User: The target is DNA mismatch repair protein MutT from Candidatus Woesearchaeota.

Target sequence: MKYDNPIPTVDLVIEYEDGIVIIERAGTPKGYALPGGHVDYGESTETAAIREAKEETNLDVSNLKLIGVFSDPLRDSRGHRMSIAYSAKGMGELKRGSDAKTVQVYSLDQIPKLAFDHDDILMRYKQNENH

Starting nanobody: QVQLQESGGGLVQPGGSLRLSCAASGFTVSDYYMGWFRQAPGKEREFVAASLVAIRATNYADSVKGRFTISTDNAKNTVYLQMNSLNSGDTAVYYCAAFEPGLYGALSASNYDYWGQGTQVTVSS

This is the structural model for those sequences.
């Protein structure tokens, strides 16, 4: 018997060279987003975060800190997806993944409006950093 | 050309029930984020309930969970809000709202492009 469960995903606020790494989406819907993706069967959310960071930004990430779980059933119009969001420190050479149009570093006050509920993720990240 | 028309508001006693309707034209309700918001005098508009039928998802404000139900009749292109166990805190103008699914989620009123005129719900003892 199979249950109709939401899809777990991860998203990352990657700190890199005095800014935050932001992806410009190549596909539809167009826009800007945090790096992230699905958690694969058999991996932890931490492992998924490290893997997705490498795949989408070419960065090795460390110092993962949980920002929170973002689970509004309506956060993603493509289907019921939940996000386990991390902040992390990125090292290496920033390079876009094959699925992104661009990848760039933004200062925190210049980040464009982000897809899905990623602005809420960023807002909570900001609150945590002020402590 | 997009229009939303609410109906079904009125005066009701505490503990009573009402069903609000939102008839839509210019788009198919099952393909859109459909939401209900409310505004009491002197207060900001607040989220009540929303749905996206295409992904079989709904969400409700904590203050209405278990008492209110959003539903859709695709044949009539109409969205409903069934309100049970009403109390004085539910007194407000109720608005139907909609926007085409895309990049953003359904909880913020600022994401909704289309709004009805509102229907008054008054709960009095």
């Amino acid at each position: 018997m199979k249950y109709d469960n939401p899809i777990p995903t991860v998203d990352l606020v990657i700190e890199y060279e005095d800014g935050i790494v932001i992806i410009e989406r190549a596909g539809t819907p167009k826009g800007y987003a945090l790096p992230g993706g699905h958690v694969d069967y058999g991996e932890s959310t931490e492992t998924a975060a490290i893997r997705e960071a490498k795949e989408e930004t070419n960065l090795d990430v460390s110092n993962l800190k949980l920002i929170g779980v973002f689970s509004d059933p309506l956060r993603d119009s493509r289907g019921h997806r939940m996000s386990i969001a991390y902040s992390a420190k990125g090292m290496g050479e920033l390079k876009r993944g094959s699925d992104a149009k661009t990848v760039q570093v933004y200062s925190l006050d210049q980040i464009p409006k982000l897809a899905f509920d990623h602005d809420d993720i960023l807002m909570r990240y900001k609150q945590n950093e002020n402590h | 050309q997009v229009q939303l028309q609410e109906s079904g508001g009125g005066l009701v006693q505490p503990g009573g029930s009402l069903r609000l309707s939102c008839a839509a034209s210019g788009f198919t309700v099952s393909d859109y984020y459909m939401g209900w918001f409310r505004q009491a005098p002197g207060k900001e508009r607040e989220f009540v309930a929303a749905s996206l039928v295409a992904i079989r998802a709904t969400n409700y404000a904590d203050s209405v969970k278990g008492r209110f139900t959003i539903s859709t009749d695709n044949a009539k292109n109409t969205v409903y809000l069934q309100m049970n166990s009403l109390n004085s805190g539910d007194t407000a103008v109720y608005y139907c709202a909609a926007f085409e699914p895309g990049l953003y989620g359904a909880l913020s009123a600022s994401n909704y492009d289309y709004w009805g005129q509102g229907t008054q719900v008054t709960v009095s003892s």

Reply: All structures and binding effects here are computed estimates, still unconfirmed by experiment.

User: Binder A57 rests against target P73 and L74, while binder N59 touches L74 and hydrogen-bonds to target D72. Is A57M with N59R harmful or helpful?

Reply: Very harmful, by prediction. No reliable pose emerges. The longer side chains may crowd this loop, but neither can be blamed alone.

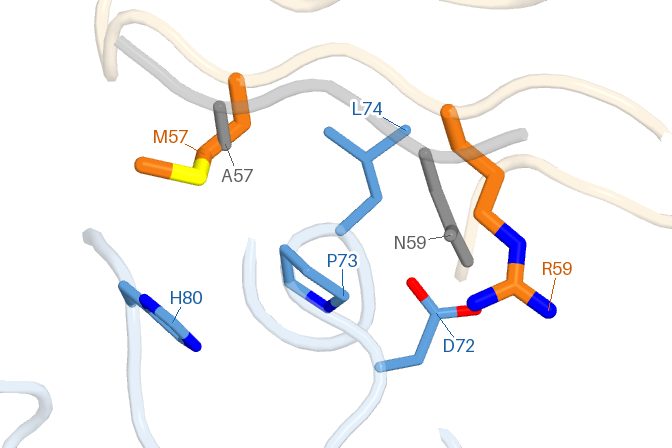
A57M and N59R near target D72, P73 and L74, with old side chains gray, new ones orange and target residues blue. Here and below, any dashes link polar atoms that lie close in one sampled model; the description keeps to bonds found in a majority of the models.

User: Binder G102 makes a backbone hydrogen bond to target S77, and binder Y104 lies along target K113, L114 and A115. Verdict on G102H with Y104K?

Reply: Predicted neutral, so the starting nanobody remains the working design. H102 grazes target P29 and S77, and K104 sits near the like-charged K113. These contacts look poorer and don't explain the tie.

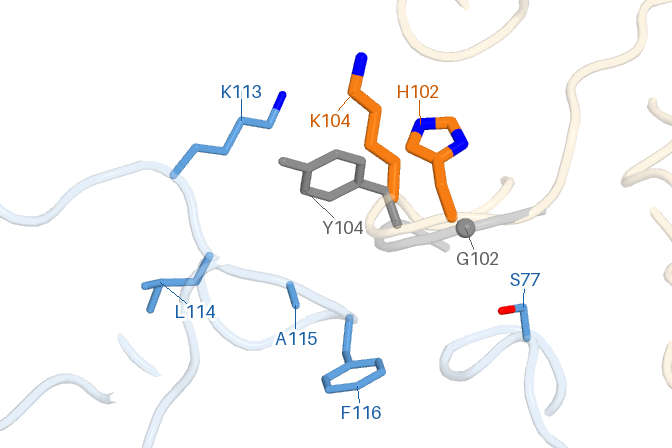
G102H and Y104K near target S77 and K113.

User: Binder S51 just brushes target L74. Is S51K better, worse or a tie?

Reply: A predicted tie. Lysine also only brushes L74, apparently adding little.

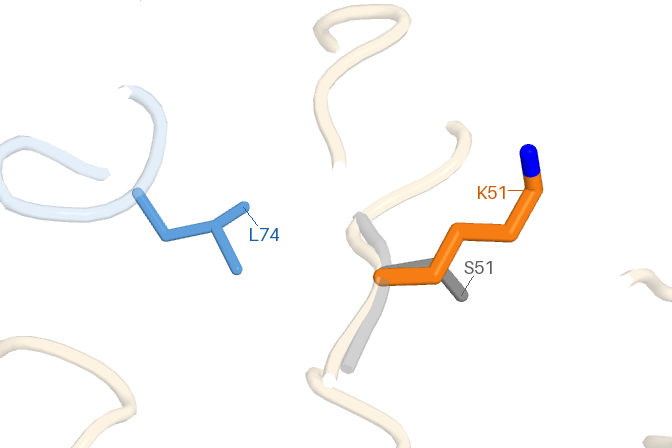
S51K beside target L74.

User: Binder T58 skims target P73 and L74. Does T58I make the nanobody stick better?

Reply: No, predicted binding stays roughly where it was. Binder I55 gains contact with target S77, but I58 remains peripheral, probably too much so for its hydrophobicity to matter.

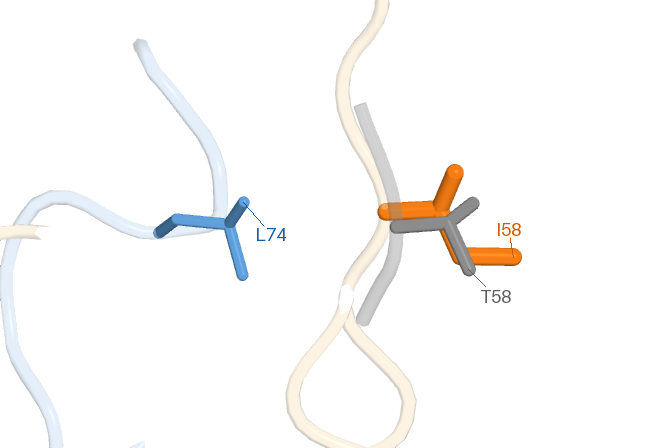
T58I beside target L74.

User: Binder L103 contacts target P29, G31 and A115, and its backbone hydrogen-bonds to that of target F116. Tell me whether L103Y, with the peripheral T58N, affects binding.

Reply: It isn't predicted to. Y103 keeps those contacts and adds target K30, while N58 stays marginal. The extra bulk seems to buy little.

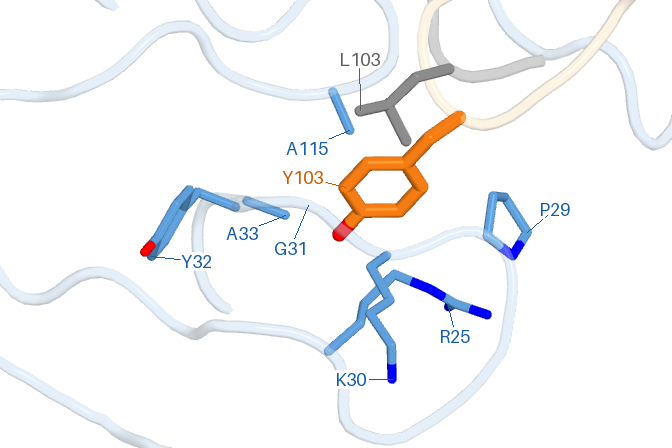
L103Y near target P29, K30, G31 and A115.

User: Does replacing that same leucine through L103S give the target a stronger partner?

Reply: Yes, a stronger one in the predictions, and it becomes the working design. S103 gives up P29 and G31, keeps A115 and the F116 bond, and hydrogen-bonds to the backbone of target K30. A small hydroxyl plausibly suits this loop's accessible backbone better than a bulky group.

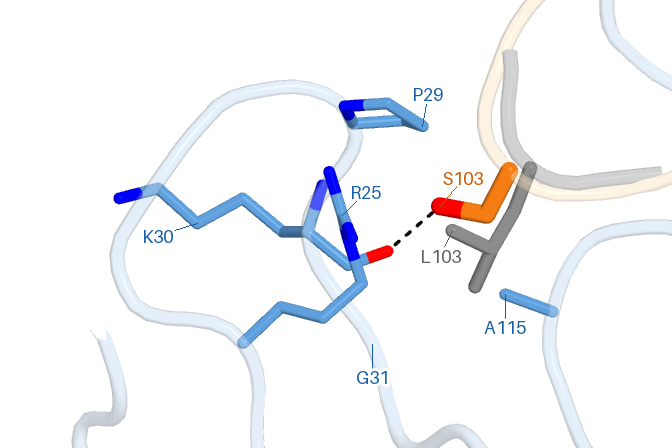
L103S near target P29, K30, G31 and A115.

User: Binder A54 and S108 have no lasting target contacts. Is A54K with S108R harmful or helpful?

Reply: Neither; modelled binding is about level, so the pair isn't adopted. K54 grazes target S77, and R108 forms a salt bridge with D120 on a target helix. The cost of shedding water may offset that attraction.

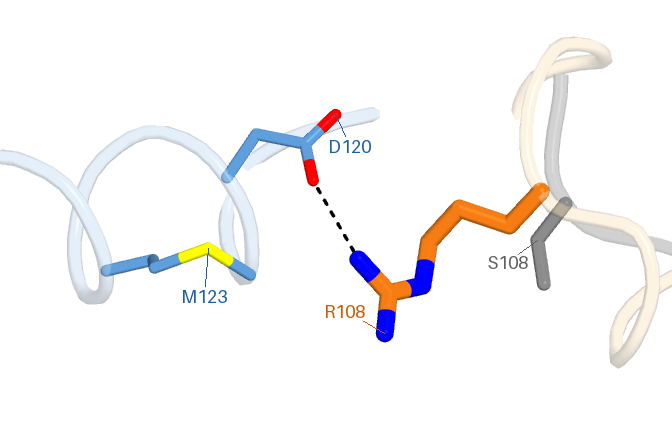
S108R near target D120 and M123.

User: Binder I55 sits against target G79, and binder Y104 against target K113 through A115. Verdict on I55M with Y104H?

Reply: Predicted to be strongly detrimental. There is no dependable pose to interpret. Two separate packing sites change at once, and either or both could be responsible.

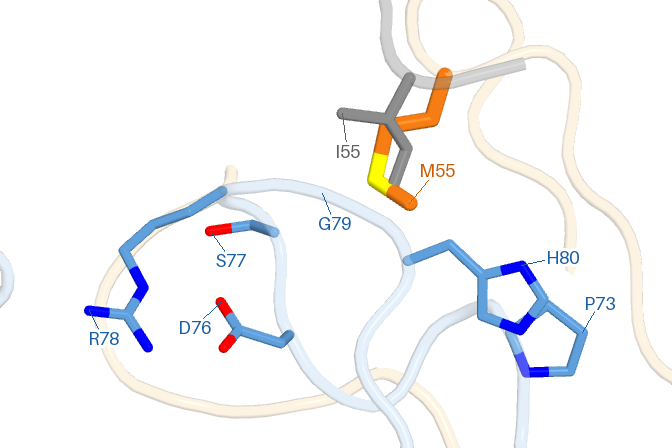
I55M near target S77, R78 and G79.

User: In the binder, S51 brushes target L74, N111 hydrogen-bonds to target K113, and V53 and S108 lack steady contacts. Tag the variant combining S51K, V53A, S108R and N111D as better, worse or a tie.

Reply: Better, as computed, and all four enter the working design. R108 pairs with target D120, K51 still brushes L74, and A53 and D111 make no lasting contact. Binder L107 takes over L74 packing from binder A57 and A106. That rearrangement may help, but no substitution earns individual credit: S51K tied alone, and S108R tied alongside A54K.

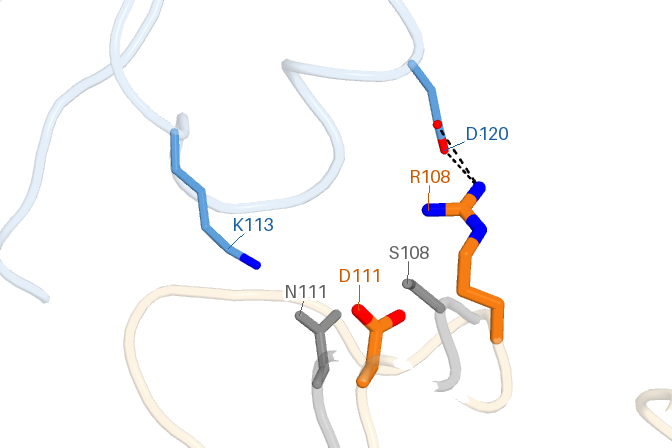
S108R and N111D near target K113 and D120.

User: Binder L107 now leans on target D72 and L74. Does L107A make the nanobody stick better?

Reply: No, it makes predicted binding worse. Alanine loses both contacts, probably because it is too short. Binder N59 also leaves target P73, and binder G105 loses its backbone bond to target F116. Renewed packing of binder A57 and S103, against target L74 and A115 respectively, doesn't compensate.

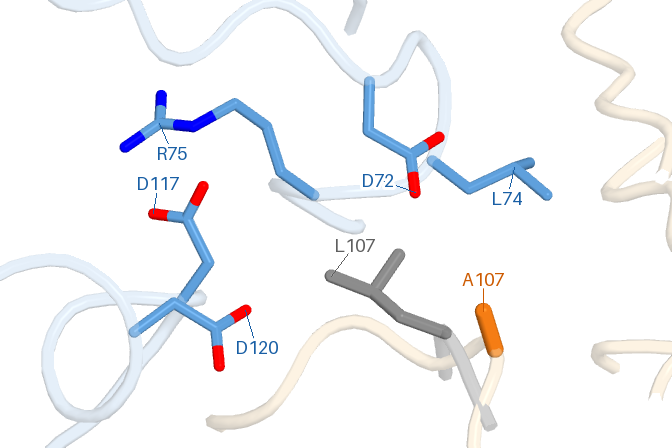
L107A near target D72 and L74.

User: Binder T58 only skims target P73 and L74, and binder F99 has no consistent target contact. Tell me whether T58Q with F99Q affects binding.

Reply: It seems to: predicted binding improves, and both join the working design. The glutamines engage the target no more than their predecessors, so contacts don't explain the gain. An effect on the binder's loop shape is possible.

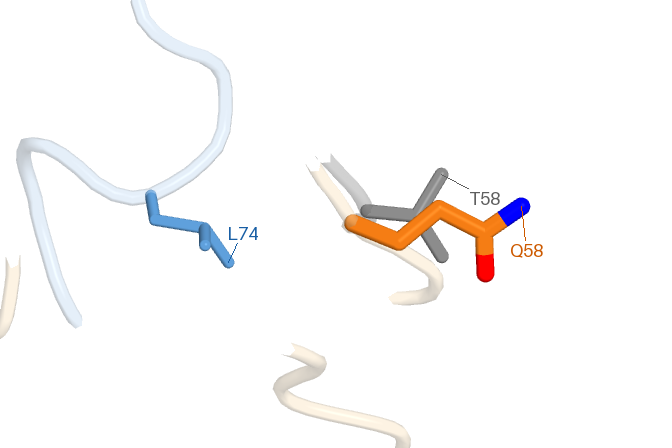
T58Q beside target L74.

User: Binder Y33, in CDR1, presses against target L74 and S77 and hydrogen-bonds to both backbones. Does Y33K give the target a stronger partner?

Reply: No, a far weaker one is predicted. K33 keeps only the L74 hydrogen bond. Binder G102 loses its bond to S77, and binder S103 its bonds to target K30 and F116. The ring probably both fills this site and helps keep CDR3 in place.

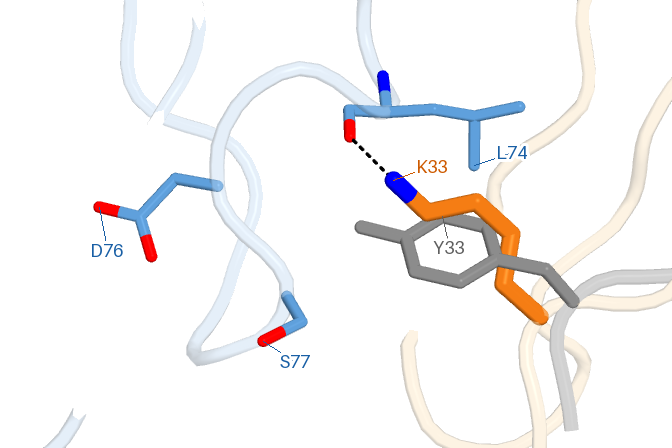
Y33K near target L74, D76 and S77.

User: Binder A50 and P101 graze target L74 and S77 respectively. Binder I55 meets target G79, and binder N59 bonds to target D72 and touches P73. Are A50F, I55N, N59H and P101Y together harmful or helpful?

Reply: Severely harmful in the predictions, with no trustworthy pose. Added bulk or lost hydrophobic packing could contribute, but the effects can't be separated.

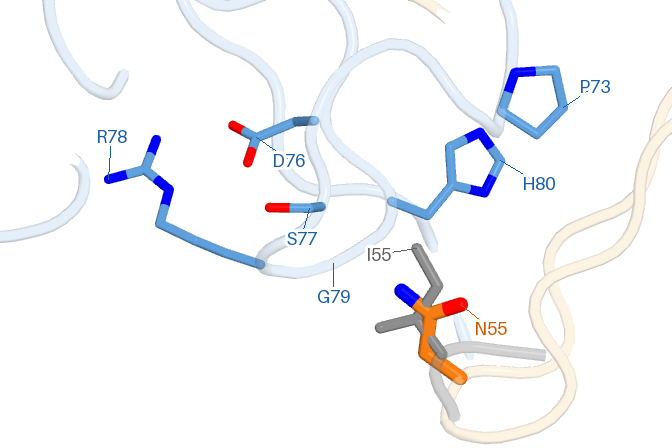
I55N near target S77, R78 and G79, with the variant laid onto the earlier design's pose.

User: Verdict on I55F alone, replacing the isoleucine against target G79?

Reply: Expected to be highly detrimental. F55 reaches target S77, R78 and G79, but binder L52 loses its hold on S77. The ring may displace its neighbor, so touching more residues need not mean fitting better.

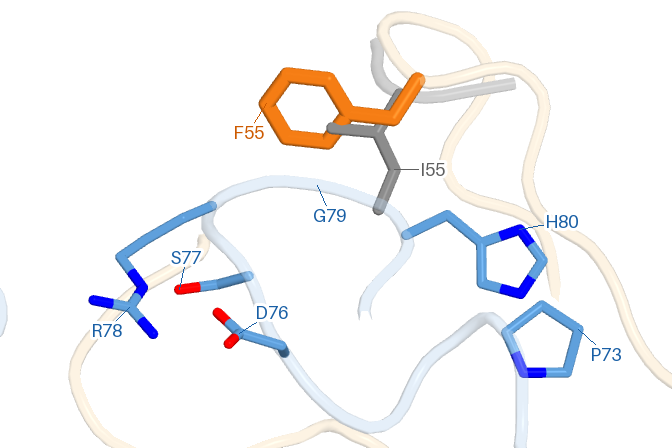
I55F near target S77, R78 and G79.

User: At that same G79 contact, is I55L better, worse or a tie?

Reply: Far worse, as modelled. L55 likewise spreads over target S77 through G79, while binder L52 loses S77. Leucine matches isoleucine in size, which suggests that shape matters here, particularly branching close to the backbone.

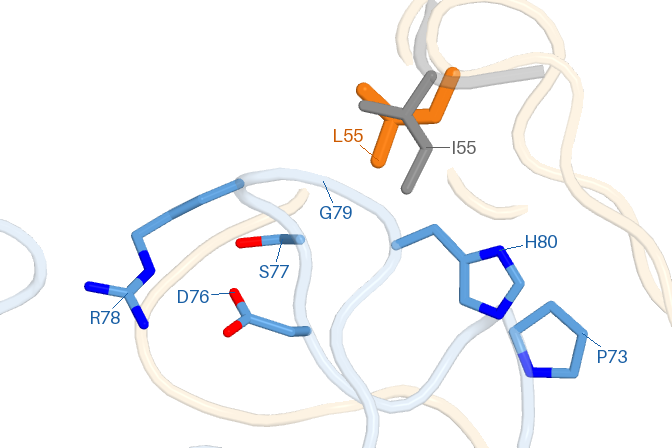
I55L near target S77, R78 and G79.

User: Binder L107 rests against target D72 and L74. Does L107Y make a stronger partner?

Reply: No, its predicted binding is much weaker. Y107 keeps both contacts and adds a hydrogen bond to D72. However, binder N59, G105 and R108 lose their links to target P73, F116 and D120 respectively. The larger ring probably pushes the surrounding interface out of alignment.

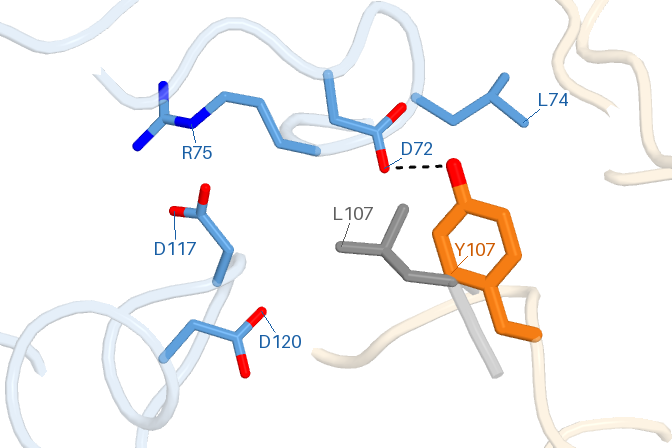
L107Y near target D72, L74 and D120.

User: Which design is best overall?

Reply: The working design carrying S51K, V53A, T58Q, F99Q, L103S, S108R and N111D. It has a confidently modelled interface and is predicted to bind far better than the start.

Final sequence: QVQLQESGGGLVQPGGSLRLSCAASGFTVSDYYMGWFRQAPGKEREFVAAKLAAIRAQNYADSVKGRFTISTDNAKNTVYLQMNSLNSGDTAVYYCAAQEPGSYGALRASDYDYWGQGTQVTVSS

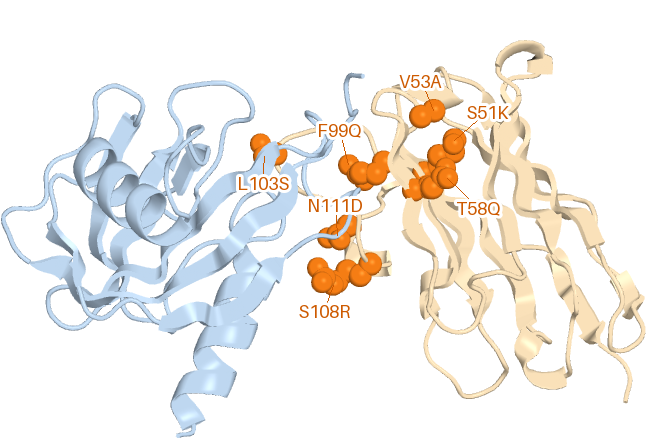
The final complex, with the target pale blue, the binder pale orange and side chains that differ from the start as orange spheres.

User: What does this target want from a binder?

Reply: The predictions favor a close fit to its loops. Along target D72 through G79, they favor binder Y33 for packing and hydrogen bonds, isoleucine at 55 beside L52, and a mid-sized leucine at 107. Small A57 and polar N59 complete that patch, though neither is tested alone.

In CDR3, they favor a small hydroxyl at 103 facing the backbone of target K30. The best model also keeps backbone bonds from binder G102 to target S77 and from binder S103 and G105 to target F116. Binder R56 and R108 pair with target D4 and D120, although neither bridge has an isolated benefit.

The predictions argue against lysine at 33, replacing I55 even with leucine, and shrinking 107 to alanine or enlarging it to tyrosine. Added contacts tend to fare badly when neighboring residues lose theirs.